Student: A tyrosine on one of the target's strands lies amid the site, which also holds hydrophobic side chains and an aspartate. The target is a lipoprotein SmpA/OmlA domain-containing protein from unclassified Elusimicrobiota.

Target: MKTFFKLSAFFILLSGAAGCITVGREFSTSTIPGIIIGTTTMNEIRGTYGEPYRKGIDDGDLTWTYVRYRISVFSGNYTRDLYIKFDKAGVVRSYSYNTSFPDEEVSVKP

Starting nanobody: QVQLVESGGGLVQAGGSLRLSCAASGSISSNNIMGWYRQAPGKQRELVAAIASLGIKGYADSVKGRFTLSRDNAKNTVYLQMNSLKPEDTAVYYCNVRQSGDYWGQGTQVTVSS

Predicted complex (target, then binder):
């Protein structure tokens, strides 16, 4: 058990490291146009996107950030991030979505 | 055009520390990724650490816990603090800015003696 586990852990670590860095996890992007400024709540965001990668404060407002980055030695970054500000009542005040995919449509409804 | 100026490389004994700096100047986009790559003799260049404009950063597994990347956005400068250095960390370290394309520094040698 010990010897086999050590060998397995060692091989897993080596096989995962070469050539790229990944950050965060996949999150739904098709639902982003459905975020309604002034209406969508913090609970609804958590239900759709899960726990945020980062929580913060921006100009006194709570913020949640969702990210999925994959940065490669060779070419082609795969980057998506969703940044959401909430008012004191926990309602979306604003959000921004950035993507490295040039064909991906991005829309915001006020 | 982007110009990159690297500094801080050198010779250090195993267990020691070095701090690399890379200052970027020129046409830097607001959505960029800055990072450090390294290449040892006879090996392919590998990604060490990268930081995006939102301050989200990531590390290769081989350096996690030992290396710390930070960025001063006002100066477009990144710093790589390298602690607990090992002979395996010996390489030429290259700074990179990735935006609509890749821009590279000339490289700085890091040599870790046992």
């Amino acid at each position: 058990m010990k010897t086999f586990f050590k060998l397995s852990a060692f091989f897993i670590l080596l096989s995962g490291a070469a050539g790229c860095i990944t950050v965060g996890r996949e999150f739904s992007t098709s639902t982003i146009p459905g975020i309604i400024i002034g209406t969508t709540t913090m609970n609804e965001i958590r239900g759709t996107y899960g726990e945020p990668y980062r929580k913060g404060i921006d100009d006194g407002d709570l913020t949640w950030t969702y990210v999925r980055y994959r940065i490669s030695v060779f070419s082609g970054n795969y980057t998506r991030d969703l940044y959401i500000k909430f008012d004191k009542a926990g309602v979306v005040r604003s959000y921004s979505y950035n993507t490295s995919f040039p064909d991906e449509e991005v829309s915001v409804k006020p | 055009q982007v110009q990159l100026v690297e500094s801080g490389g050198g010779l250090v004994q195993a267990g020691g520390s070095l701090r690399l700096s890379c200052a970027a100047s020129g046409s830097i986009s607001s959505n960029n990724i800055m990072g450090w790559y390294r290449q040892a003799p006879g090996k392919q260049r590998e990604l060490v650490a990268a930081i995006a404009s939102l301050g989200i950063k990531g590390y290769a597994d081989s350096v996690k816990g030992r290396f710390t990347l930070s960025r001063d956005n006002a100066k477009n400068t990144v710093y790589l603090q390298m602690n607990s250095l090992k002979p395996e960390d010996t390489a030429v370290y290259y700074c990179n800015v990735r935006q609509s394309g890749d821009y590279w520094g000339q490289g700085t040698q890091v040599t870790v003696s046992s």

How should I read the outcomes?

Tutor: Every verdict on binding is a prediction drawn from a computed structure, and neither is measured. Each design is compared with the current lead, initially the starting nanobody. Numbering is sequential along each chain, without an antibody scheme.

Student: The binder's I33, in CDR1, rests on target I71 and T79. What does I33L do?

Tutor: It is predicted to weaken binding, and no reliable pose emerges. Isoleucine's branching may fit this surface better.

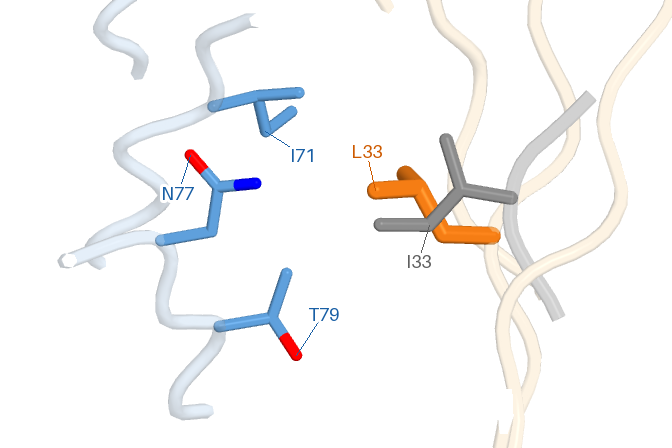
I33L beside target I71, N77 and T79, with the old side chain gray, the new one orange and target residues blue. The close-ups each come from a single predicted structure, whose polar contacts are dashed; the text follows the consensus of the predictions, so the two can differ.

Student: In CDR2, L54 touches target D81 and makes a backbone hydrogen bond to target R54. What about L54F?

Tutor: Predicted affinity decreases. The placement is uncertain, so contacts cannot explain why.

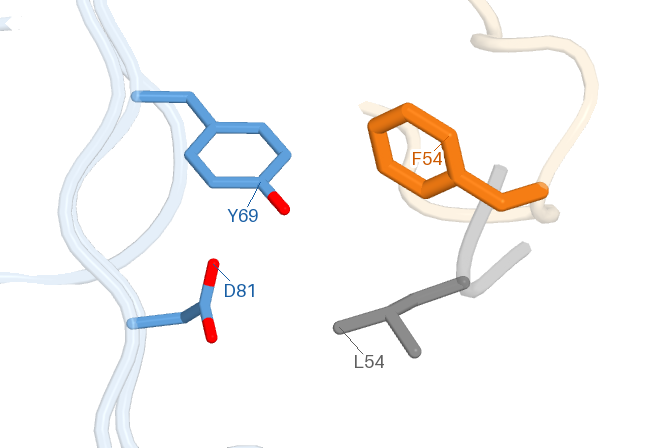
L54F near target Y69 and D81.

Student: A52, also in CDR2, lies against target Y69. And A52F?

Tutor: This design is predicted to bind far more tightly and becomes the current lead. F52 reaches target Y69 and T79, while binder R98 gains contact with target I71. The ring probably fills space that alanine leaves empty.

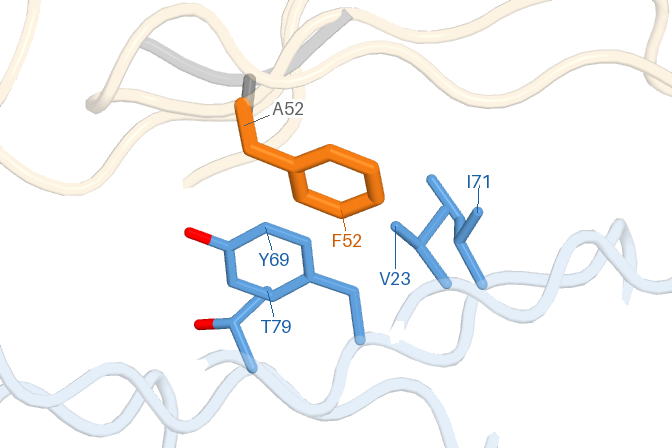
A52F among target V23, Y69, I71 and T79.

Student: What if F52N replaces that ring on target Y69 and T79?

Tutor: Predicted affinity decreases sharply, with no dependable pose. A small polar amide presumably cannot replace the ring's broad packing surface.

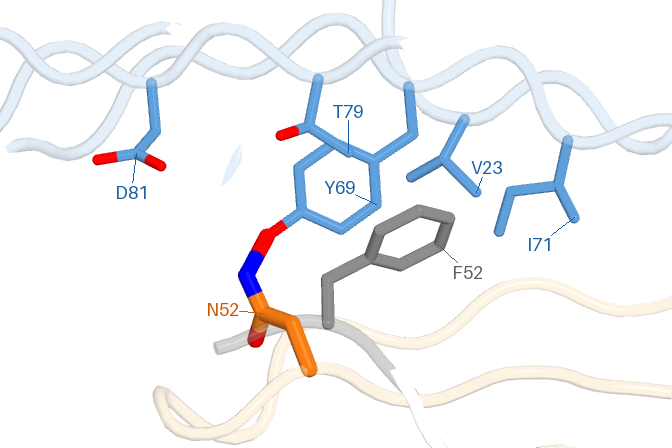
F52N near target Y69, I71 and T79.

Student: And F52L, at those same contacts?

Tutor: It is predicted to bind much more weakly. Leucine still meets target Y69 and T79, but binder R98 loses target I71. Hydrophobicity alone seems insufficient.

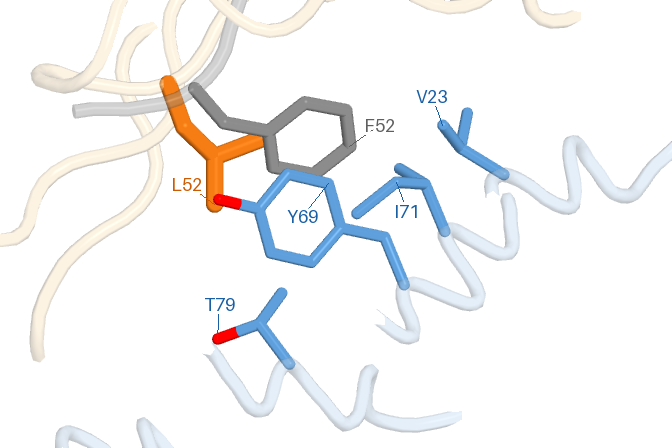
F52L with target V23, Y69, I71 and T79.

Student: N31 in CDR1 grazes target N98, T99 and S100. How does N31T fare?

Tutor: It is predicted to be tolerated, and the current lead stays. T31 has no stable contact, suggesting a peripheral position. Target N77 gains packing from binder I33 but loses its hydrogen bond with binder R98.

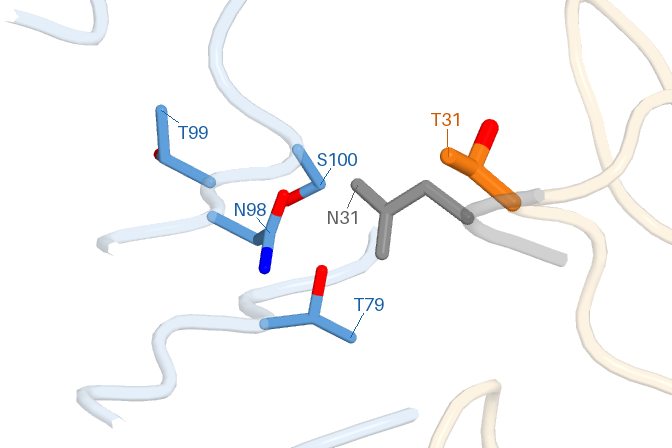
N31T near target N98, T99 and S100.

Student: R98 in CDR3 leans on target I71 and N77, hydrogen bonding to N77 and the S72 backbone. What happens with R98S?

Tutor: Predicted affinity is about unchanged, so arginine stays. Serine keeps the bond to target N77. Binder F52 trades target T79 for V23, binder L47 reaches target C20, and binder S53 bonds to target D81, perhaps compensating for the losses.

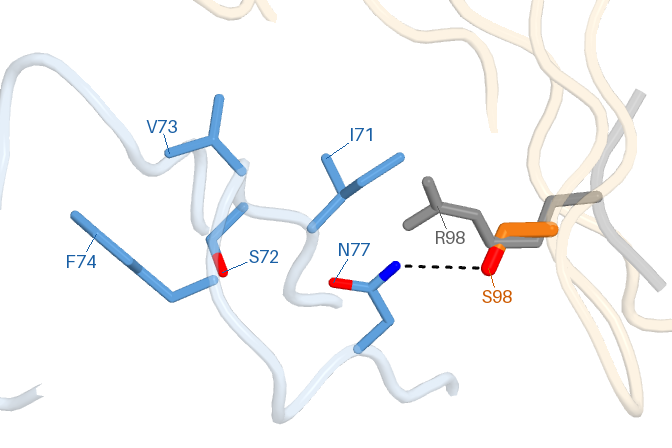
R98S beside target I71, S72 and N77.

Student: I28 in CDR1 has no lasting contact, while F52 covers target Y69 and T79. What of I28L+F52N?

Tutor: The pair is predicted to be very damaging and has no trustworthy pose. F52N alone behaves similarly, so we learn little about I28L.

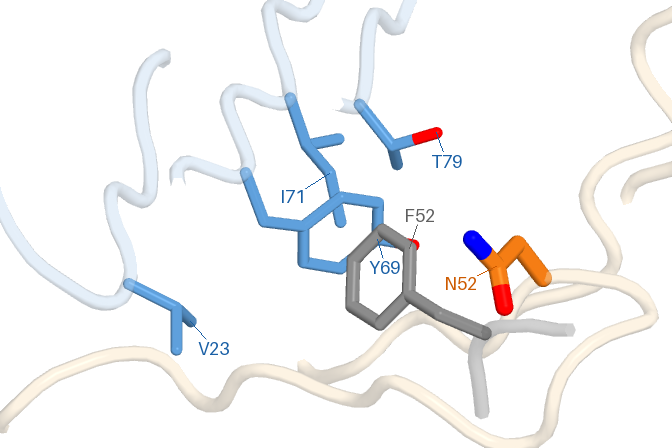
The F52N substitution near target Y69, I71 and T79.

Student: I56 in CDR2 nestles against target Y53, R54, V67 and Y69. And I56K?

Tutor: It is predicted to weaken binding greatly. No pose is convincing, but a positive charge probably suits neither this largely hydrophobic patch nor the target's arginine.

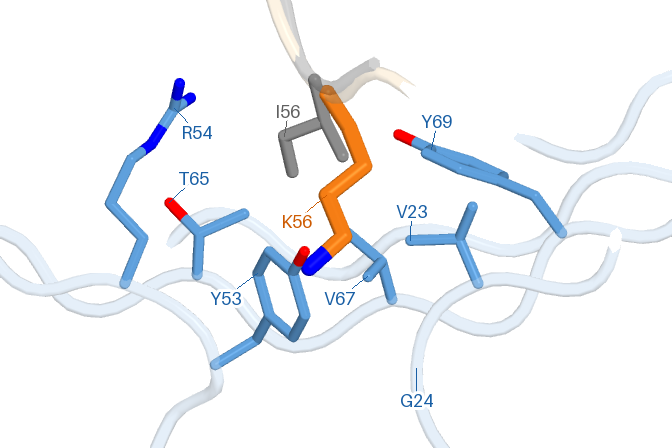
I56K laid onto the earlier design's pose, with target Y53, R54, V67 and Y69.

Student: F52R+L54D changes the ring on target Y69 and T79 and the leucine by target R54 and D81. What follows?

Tutor: A large decrease in predicted affinity, without a settled pose. Arginine may disrupt packing and aspartate may repel target D81, but their effects cannot be separated.

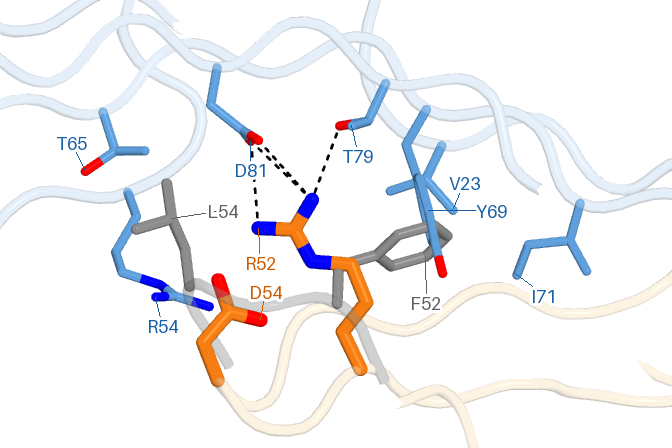
F52R+L54D with target R54, Y69, T79 and D81.

Student: N31 skims target N98, T99 and S100, and S53 in CDR2 just brushes target D81. How about N31T+S53R?

Tutor: Predicted affinity increases, and both enter the current lead. R53 forms a salt bridge with target D81, packs against D81 and N98, and makes a backbone hydrogen bond to target Y69. Binder L47 gains target C20. Since T31 lacks stable contacts and was neutral alone, the charge pairing is the likelier cause.

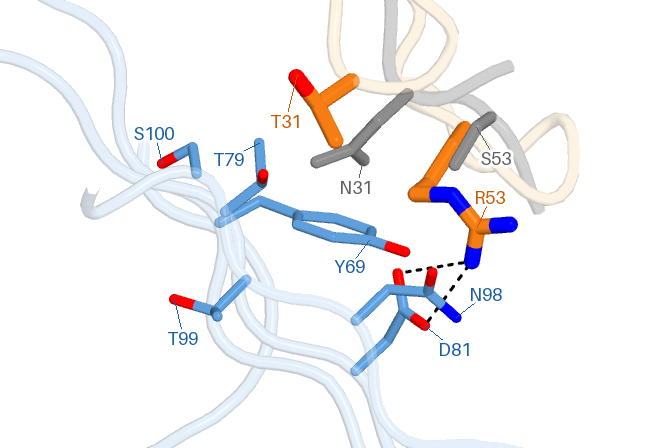
N31T+S53R with target Y69, D81 and N98.

Student: F52 now touches target Y69, I71 and T79, and R53 pairs with target D81. What does F52L+R53E give?

Tutor: It is predicted to bind far more weakly, with no credible placement. Glutamate could repel target D81, though F52L was already costly alone.

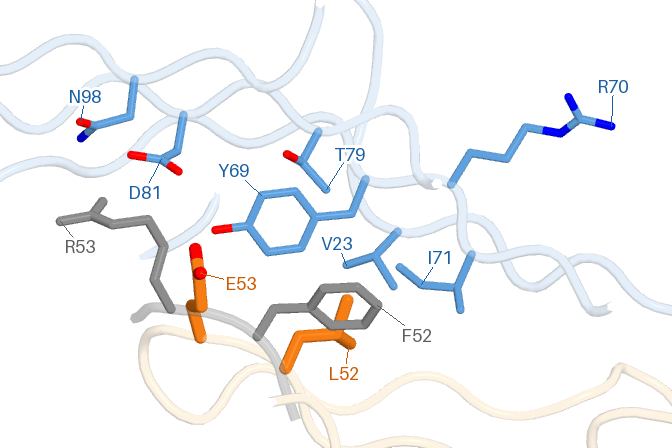
F52L+R53E near target Y69, I71, D81 and N98.

Student: F52Y+G58V alters that same ring and a CDR2 glycine that scarcely reaches target I21 and V23. The result?

Tutor: Predicted affinity decreases steeply. Y52 keeps target Y69 and T79 but loses I71, and V58 only grazes the target. Binder I33 loses target I71, binder L47 loses target C20, and binder R53 loses its bond to target Y69. The added bulk may shift the binder.

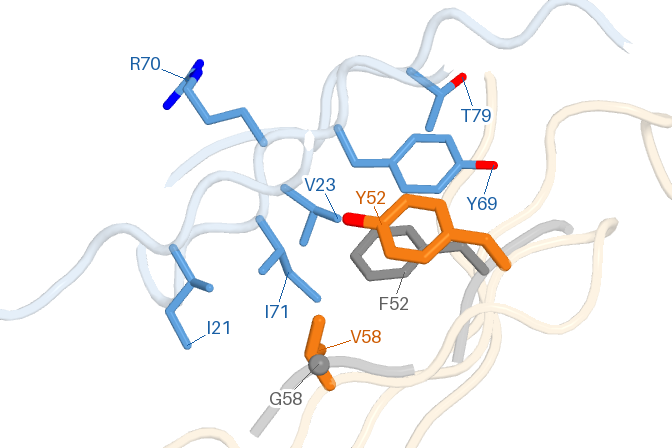
F52Y+G58V beside target I21, V23, Y69 and I71.

Student: And F52Y alone, where phenylalanine meets target Y69, I71 and T79?

Tutor: It is predicted to be damaging, though less so than the pair. Those contacts survive, but binder L47 loses target C20. Perhaps the hydroxyl is awkward to accommodate.

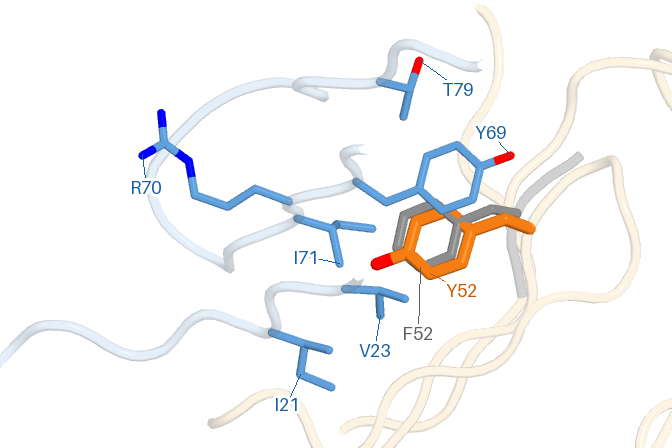
F52Y among target Y69, I71 and T79.

Student: L54 rests on target D81, and Y59 in CDR2 lightly touches target I21. What about L54T+Y59G?

Tutor: Together they are predicted to weaken binding severely, leaving the pose unresolved. Lost packing or a looser loop could contribute, but neither substitution is isolated.

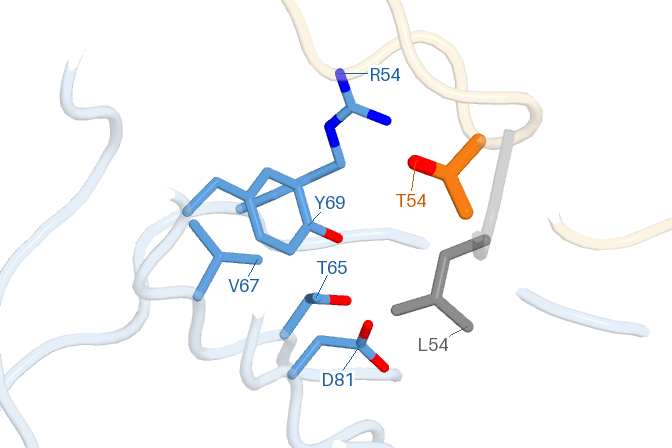
The L54T substitution near target R54, Y69 and D81.

Student: What if F52Y+L54N replaces the ring on target Y69, I71 and T79 and the leucine on target D81?

Tutor: That design is predicted to bind much more weakly. Y52 keeps those neighbors and N54 hydrogen bonds to target Y69, but binder I33, L47 and R53 lose the same contacts as with F52Y+G58V. The drop exceeds that of F52Y alone, suggesting asparagine poorly replaces leucine's packing.

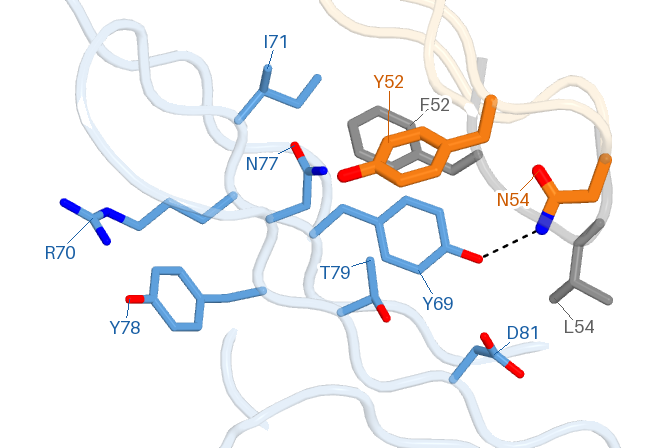
F52Y+L54N with target Y69, I71, T79 and D81.

Student: L54 still lies against target D81. How does L54F fare in the current lead?

Tutor: Here it is predicted to strengthen binding, and it is carried forward. F54 spreads over target T65, D81 and Y83, with a backbone hydrogen bond to target R54. Binder R53 keeps its salt bridge but gives up packing on target D81 and bonding to target Y69. The same substitution hurt the starting design, so binder F52 and R53 may position the loop to accept the ring.

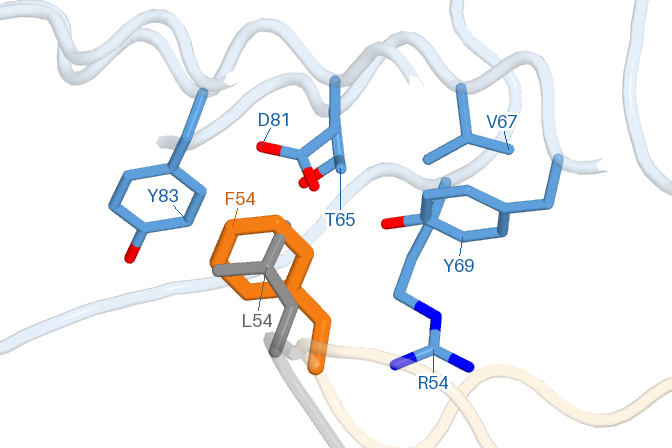
L54F among target R54, T65, D81 and Y83.

Student: R98 now contacts target I71 and N77 and bonds to the S72 and S75 backbones. And R98K?

Tutor: It is predicted to be tolerated but is not kept. Lysine merely brushes target I71, binder I33 loses target N77, and binder Q44 gains target F74. As with serine, arginine's contacts appear replaceable.

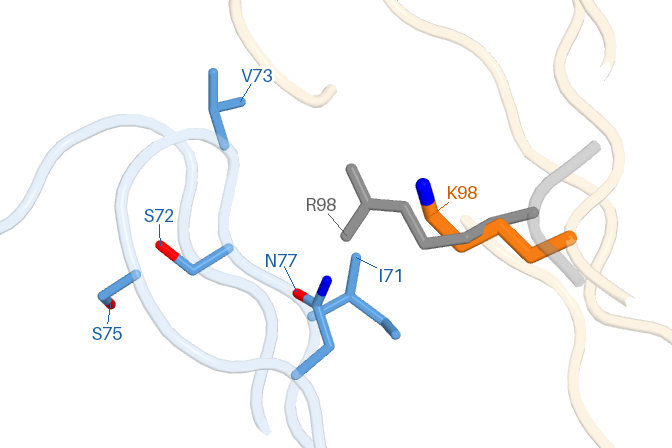
R98K near target I71, S72, S75 and N77.

Student: K57 in CDR2 makes only glancing contact with target V23 and Y53. What does K57I change?

Tutor: Predicted affinity holds about level, and the current lead stands. I57 just grazes target V23, while binder R98 gains a hydrogen bond to target N77. Position 57 probably contributes little.

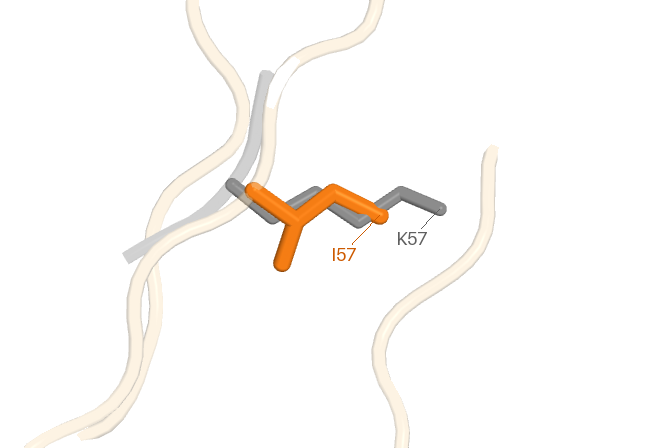
K57I, with no target residue close enough to be drawn.

Student: Which design comes out best overall?

Tutor: The one carrying N31T+A52F+S53R+L54F. It is predicted to bind far more tightly than the start, with moderate confidence in its modelled interface.

Its sequence: QVQLVESGGGLVQAGGSLRLSCAASGSISSTNIMGWYRQAPGKQRELVAAIFRFGIKGYADSVKGRFTLSRDNAKNTVYLQMNSLKPEDTAVYYCNVRQSGDYWGQGTQVTVSS

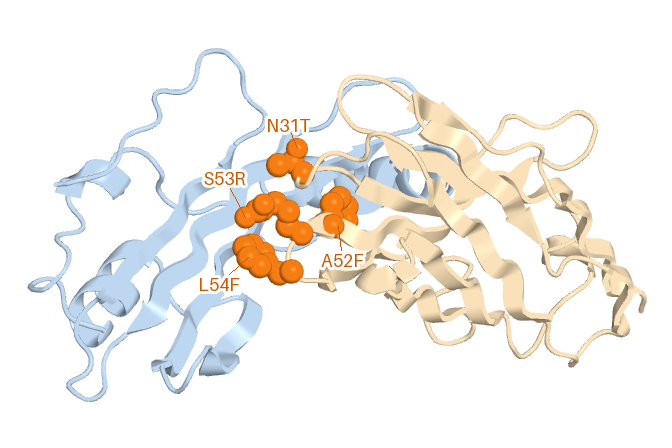
The final complex, with the target pale blue, the binder pale orange and side chains that differ from the start as orange spheres.

Student: So what does this target want from a binder?

Tutor: The predictions favor a largely hydrophobic CDR2 with a well-placed positive charge. That means phenylalanine at 52 against target Y69 and I71, arginine at 53 paired with target D81, and isoleucine at 56 on the patch around target V67. With those present, they favor phenylalanine at 54, reaching target T65 and Y83. Binder I33 adds packing on target I71, and the unvaried framework residues Y37 and L47 cover target V73, I21 and I71.

Binder positions 31, 57 and 98 appear more permissive. The predictions disfavor leucine at 33, lysine at 56, and smaller residues or tyrosine at 52. Acidic residues at 53 or 54 and small polar ones at 54 also look unfavorable, though that evidence comes only from combined substitutions.